Side-chain chemistry at the interface of a nanobody and a DUF488 domain-containing protein

A site that mixes aliphatic side chains, an accessible stretch of backbone and charges of both signs makes competing demands on a binder, which must cover the nonpolar surface while finding partners for the polar groups it takes out of water. The target here, a DUF488 domain-containing protein, poses this problem to a nanobody. All structures and outcomes below are computed, and none has been tested by experiment.

Target sequence: MTVVERRLWTIGFTKKSAEHFFNSLRDAGVKRLIDVRLNNISQLAGFAKRDDLRFFLKDLAGIEYSHLLDLAPLEGMLDAYKKKRISWAAYELQFLQLMRDRRIEEVLPRELFDASCLLCSEDTPHHCHRRLVAEYLQGHWKDFSVRHLR

Starting nanobody: QVQLQESGGGLVQAGGSLRVSCAASGRTSGFGYVAWFRQAPGKEREFLAAMARSGATEYGDSVRGRFTISRDYAKNSVDLQLDGLRPEDTAVYYCAAGTPYDYGDAPEDYLYWGQGTQVTVSS

Folding the sequences together gives this model.
Amino acid sequence: MTVVERRLWTIGFTKKSAEHFFNSLRDAGVKRLIDVRLNNISQLAGFAKRDDLRFFLKDLAGIEYSHLLDLAPLEGMLDAYKKKRISWAAYELQFLQLMRDRRIEEVLPRELFDASCLLCSEDTPHHCHRRLVAEYLQGHWKDFSVRHLR
Amino acid sequence: QVQLQESGGGLVQAGGSLRVSCAASGRTSGFGYVAWFRQAPGKEREFLAAMARSGATEYGDSVRGRFTISRDYAKNSVDLQLDGLRPEDTAVYYCAAGTPYDYGDAPEDYLYWGQGTQVTVSS
């Protein structure tokens, strides 16, 4: 059976110029940016503030924007991790359990993630839930490949 | 075609509680979010809460900790529990539904609306 490979990217906006960020998405062929942040309206986000980001994606690159709370952490676990009350390992376990409890692979259509990119703030994916989401979905949807844009 | 019907509004004294319910009929398979808004006379519609199909929720800042959104599977409804009510909570409460994937906290993010149910809080 021939399996058509689908592509899911991830990206963070920290330590990126707007030019680099939008060019990376466009050059990769991203069709939709999926925001997995709990908070996407902070003034500190710069070009990645929700309304500005939606406008720039559409106008500069023809990229659609969606914010999926289904893929965001709970406020309590995110706060605990950021304030170092729990380790990354503990956060990872709690976040993966949250994705299982929400049954995201069942309630979200796989087609939404084809040629899509998960957005979080962190520079690298190592300690970011965008990686956990990507790996979780890839584990359930075997025809997806994941690449982390830098 | 989607129809949304709110119920449960009424008159209550300050400090009291009410539960408002949103029943949906028609083609509902495409909904990702159901939200509650309210509108007081002379004001714009204010976001109160939203629930995703997955059960993920979000609340407006003015009602966080007092209002609770939940799904009632027996009634096939999305309910908003209104606790600690104050006279400034007096408004028409609206149920809204939007596209399956895109969360929003503004009225323009939602495609379908109910007719509203009046909640009046006396002092």

Residues are numbered sequentially along each chain, without an antibody numbering scheme. In the starting model, CDR1 and CDR2 gather around target Leu69 and Asp70, while CDR3 pairs with the backbone of target His67 and reaches Pro109, Leu112 and Arg50. Each step alters the parent, the best design so far, and is judged against it.

The first step, S54D, is predicted to be damaging. In the parent, Ser54 of CDR2 hydrogen-bonds to target Asp70 and rests against both that residue and Arg102. The variant cannot be placed reliably on the target, but a likely cause is that a hydroxyl able to donate a hydrogen bond gives way to a carboxylate that repels Asp70.

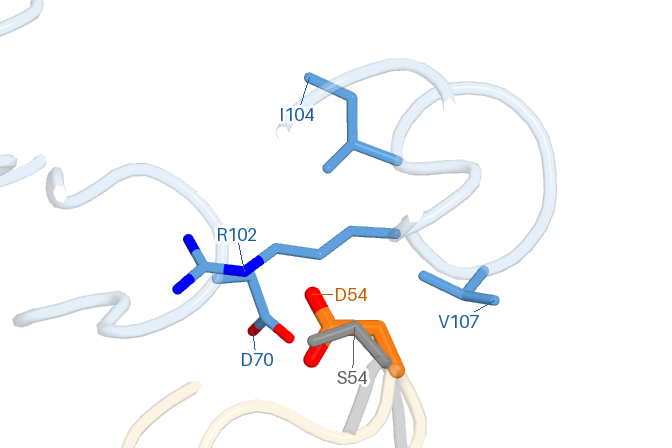
S54D laid onto the parent's pose, with the old side chain in gray, the new one in orange and target Asp70, Arg102, Ile104 and Val107 in blue. These views use one predicted model apiece and draw its polar contacts as dashes; the text goes by what most predictions agree on, which may be fewer bonds.

Y101L+D102N gives a poorer predicted binder. In CDR3, Tyr101 lies against target Pro109 and Leu112, and Asp102 hydrogen-bonds to the backbone of target His67. Leucine offers less surface than the ring and asparagine lacks the charge, so either could be responsible, and the variant's modelled position is too uncertain to separate them.

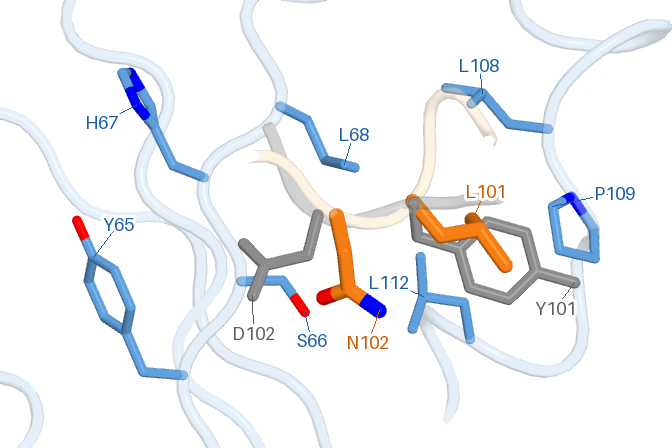
Y101L+D102N, shown with target Ser66, His67, Pro109 and Leu112.

R53I is expected to reduce affinity. Arg53 of CDR2 leans on target Val107, and with isoleucine no dependable binding geometry emerges. The parent's contact does not explain the loss, since isoleucine would ordinarily suit a valine neighbour.

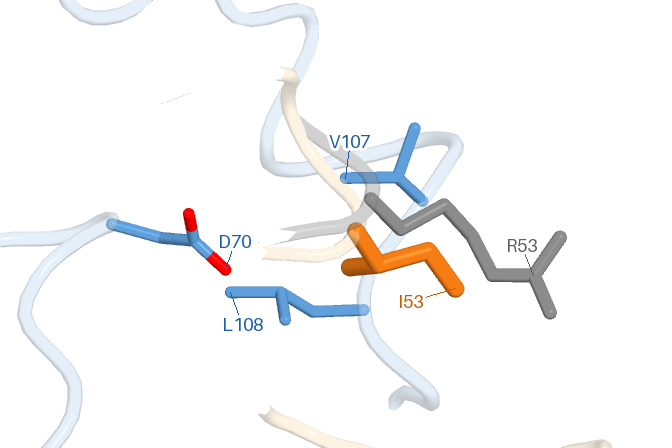
R53I near target Asp70, Val107 and Leu108.

The change E58D is predicted to be advantageous. Glu58 of CDR2 only grazes target Leu69, whereas the shorter Asp58 settles against it. Elsewhere, framework Arg64 gains a salt bridge to target Glu75, and binder Tyr101 gains a backbone hydrogen bond to target Ser66. Since the charge is unchanged, removing a methylene group may let the whole nanobody sit more closely. This variant becomes the parent.

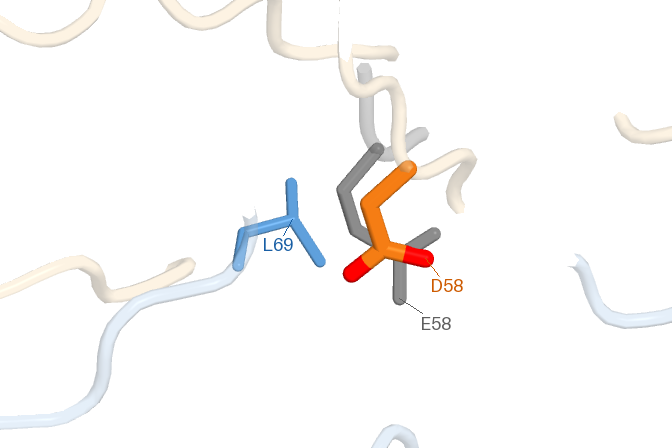
E58D beside target Leu69.

S54R+Y101F is expected to hurt severely. The binder loses the Ser54 hydroxyl that bonds to target Asp70, and the complex is no longer well defined. Arginine might complement Asp70, but it is bulky and would bring a positive charge close to target Arg102. Phenylalanine could in principle preserve the packing of Tyr101 against target Pro109 and Leu112, although its own effect is not isolated.

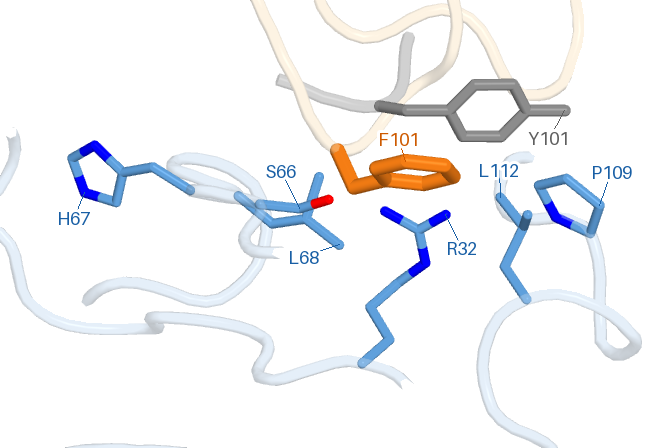
Y101F among target Ser66, Leu68, Pro109 and Leu112.

With A56P+P100N, the nanobody is a far poorer predicted binder. Ala56 of CDR2 fits against target Leu69 and Arg102, while Pro100 of CDR3 makes only glancing contact with target Leu68. The variant has no trustworthy placement. Adding a proline to one loop and removing one from another could distort either, so the blame cannot be assigned.

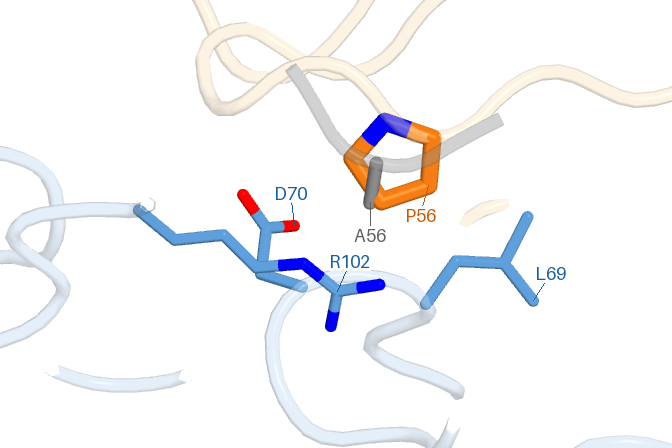
A56P with target Leu69, Asp70 and Arg102.

Y33H is predicted to be highly damaging. Tyr33 of CDR1 lies against target Leu69 and hydrogen-bonds to both its backbone and the neighbouring Asp70. The histidine's contacts cannot be established, but its smaller ring probably falls short of the partners that the phenolic hydroxyl reaches, and covers the leucine less well.

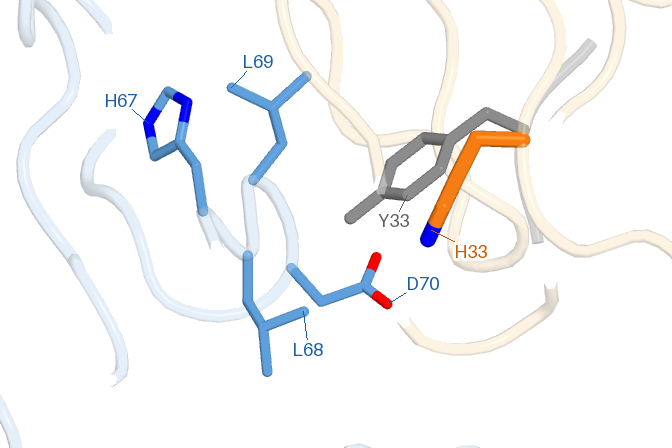
Y33H alongside target His67, Leu68, Leu69 and Asp70.

A56D is expected to reduce affinity sharply. The methyl group of binder Ala56 sits against target Leu69 and Arg102, and its replacement leaves the binding mode unresolved. Although aspartate might pair with the arginine, the cost of crowding a charge against the leucine plausibly outweighs that attraction.

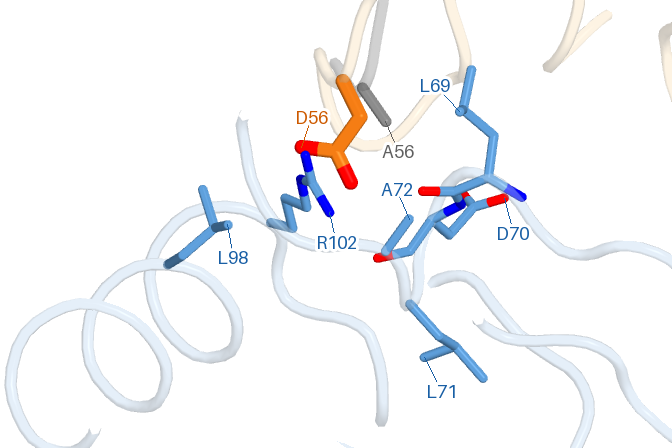
A56D superimposed on the parent's pose, near target Leu69, Asp70, Leu98 and Arg102.

The next step, D102P+D105N, yields a much poorer predicted binder. In the parent, Asp102 forms a salt bridge with target Arg54 and bonds to the His67 backbone, while binder Asp105 pairs with target Arg50. The variant, which finds no convincing orientation, removes both carboxylates facing this basic patch, and proline may also bend CDR3 away from the target strand. The result does not show that each aspartate is needed.

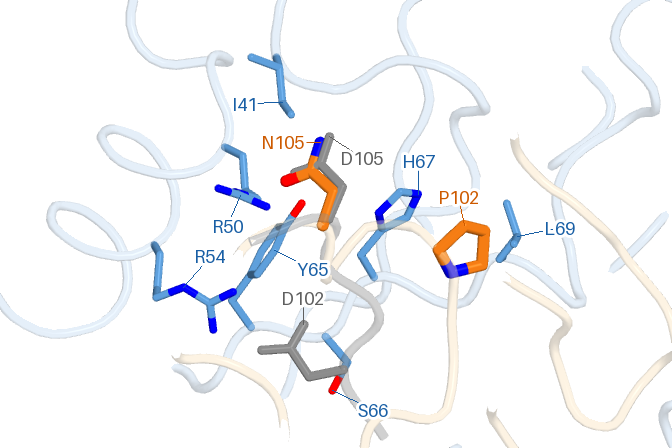
D102P+D105N placed on the parent's pose, with target Arg50, Arg54 and His67.

A106R is expected to enhance affinity. Ala106 of CDR3 has no persistent contact with the target, whereas the longer Arg106 reaches target Asp51 and forms a salt bridge. It also comes near the like charges of target Arg50 and Arg54, but the new pairing appears to outweigh the repulsion. The change is carried forward with E58D.

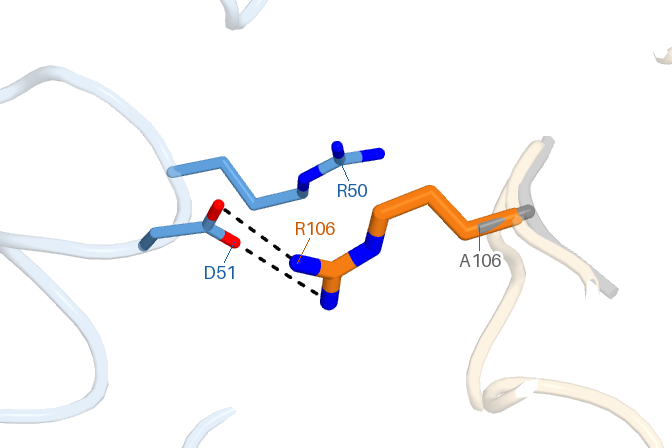
A106R with target Arg50 and Asp51.

Y103N is predicted to be strongly damaging. Binder Tyr103 pairs backbone to backbone with target His67, and its ring covers His67 and Leu69. Asparagine has the same main-chain groups, yet the variant cannot be positioned with confidence. This suggests that side-chain packing helps hold the backbone pairing in place.

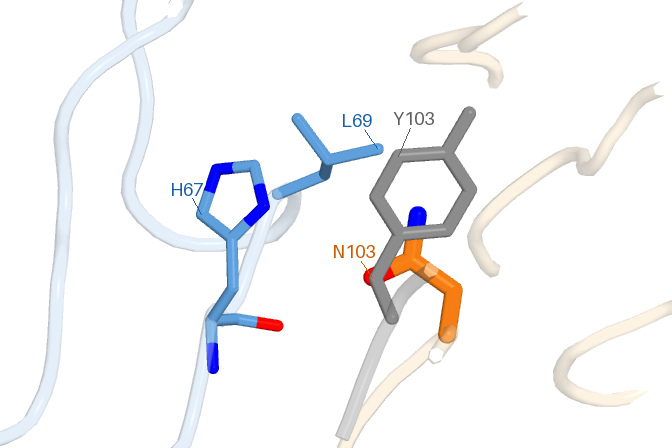
Y103N beside target His67 and Leu69.

R53K+Y103H is expected to hurt. Binder His103 retains the backbone bond to target His67 and the packing against Leu69, but loses the tyrosine's packing against His67. In CDR2, Arg53 brushes target Asp70 and Val107, whereas Lys53 brushes only Val107. A smaller ring may thus be a partial substitute for tyrosine, though the lysine could share in the loss.

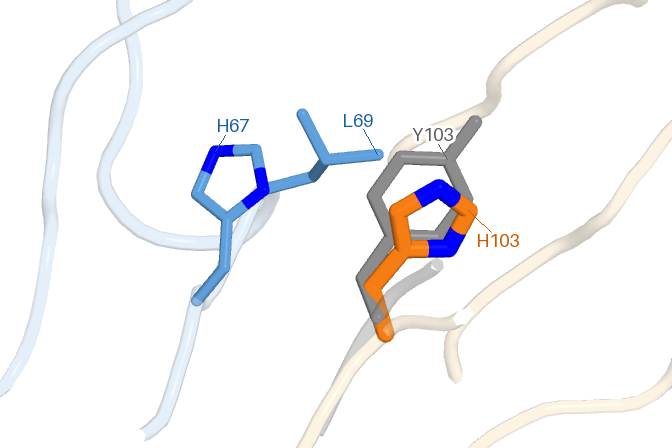
Y103H with target His67 and Leu69.

The pair A52F+D109F makes a far poorer predicted binder. Ala52 of CDR2 is in marginal contact with target Asp70, and Asp109 of CDR3 has no regular partner on the target. The variant's placement is uncertain, and these sparse contacts explain little. A phenyl ring at binder position 52 may crowd the region around Asp70, or the other change may disturb CDR3.

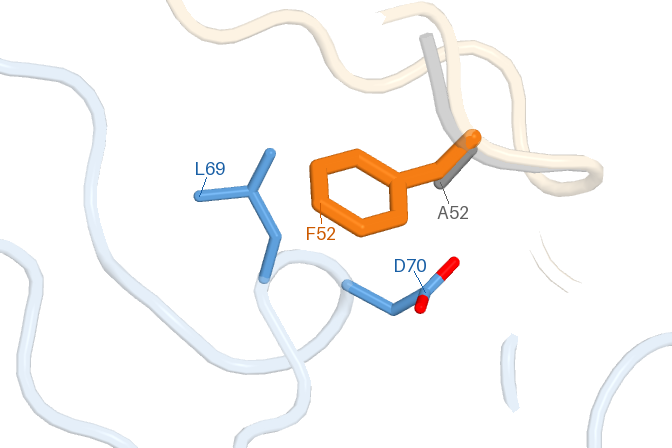
A52F overlaid on the parent's pose, next to target Leu69 and Asp70.

R53E+Y103I is expected to reduce affinity greatly. Glutamate puts a negative charge where binder Arg53 skims target Asp70, and β-branched isoleucine replaces the flat ring lying over target His67 and Leu69. No reliable complex is obtained. Both repulsion and lost packing are plausible, and each position has already fared badly when changed alone.

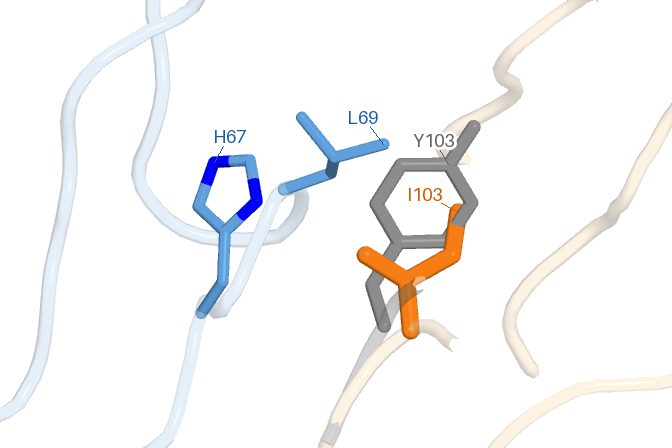
Y103I near target His67 and Leu69.

G30S+D105R is expected to help. Binder position 30 makes no lasting target contact as either glycine or serine. Binder Asp105 gives up its salt bridge to target Arg50, and Arg105 finds no stable partner. Target Arg50 instead gains salt bridges with binder Asp102 and Asp109 and a hydrogen bond to the backbone of binder Tyr103. Releasing Arg50 into this arrangement may explain the gain, although neither change is tested alone. Both are kept.

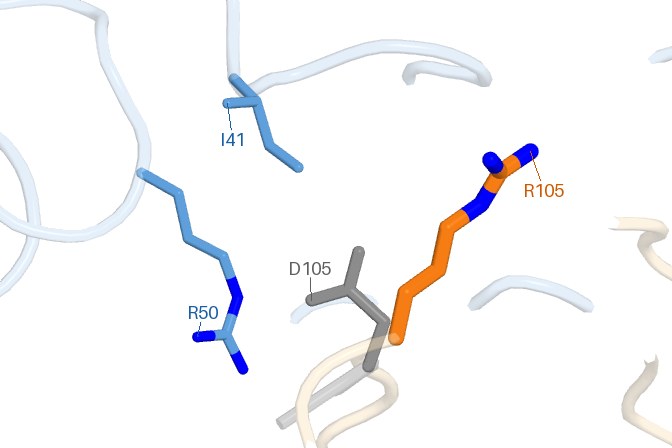
D105R with target Ile41 and Arg50.

The best design overall carries G30S+E58D+D105R+A106R. It is a far better predicted binder than the starting nanobody, and its interface is modelled with moderate confidence.

Final nanobody: QVQLQESGGGLVQAGGSLRVSCAASGRTSSFGYVAWFRQAPGKEREFLAAMARSGATDYGDSVRGRFTISRDYAKNSVDLQLDGLRPEDTAVYYCAAGTPYDYGRRPEDYLYWGQGTQVTVSS

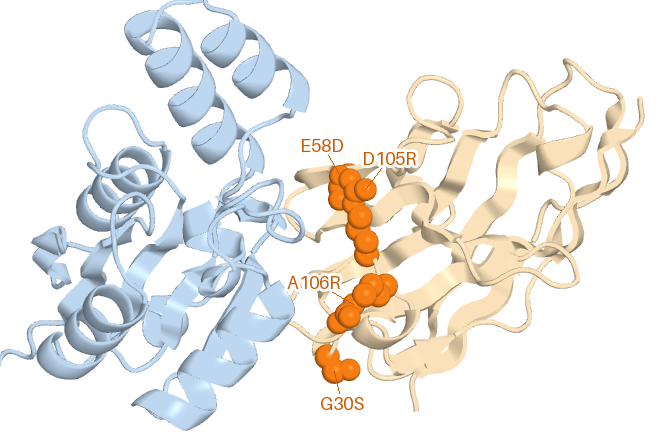
The whole final complex, with the target in pale blue, the binder in pale orange and the side chains that differ from the start as orange spheres.

The predictions favor a binder that keeps aromatic side chains along the target segment from His67 to Asp70. Binder Tyr33 combines packing on target Leu69 with hydrogen bonding, and Tyr103 covers target His67 and Leu69 while pairing with the strand backbone. Binder Tyr101 occupies the nonpolar patch of target Leu68, Leu108, Pro109 and Leu112, although it is only ever varied alongside another change. In CDR2, the preferred residues are arginine over isoleucine at 53, a small hydrogen-bond donor at 54, a small nonpolar residue at 56 and the shorter acid at 58, which is accompanied by a salt bridge from framework Arg64 to target Glu75.

At the target's charged helix, the predictions favor acids at binder positions 102 and 109 facing Arg50, with Asp102 also engaging Arg54, and an arginine at binder position 106 facing Asp51. An acid at binder position 105 is dispensable in that setting. They disfavor acids at 54 and 56 and smaller polar replacements for Tyr33 and Tyr103. On the weaker evidence of paired changes, they also disfavor bulky residues at 52 and 54 and new prolines in the contacting loops.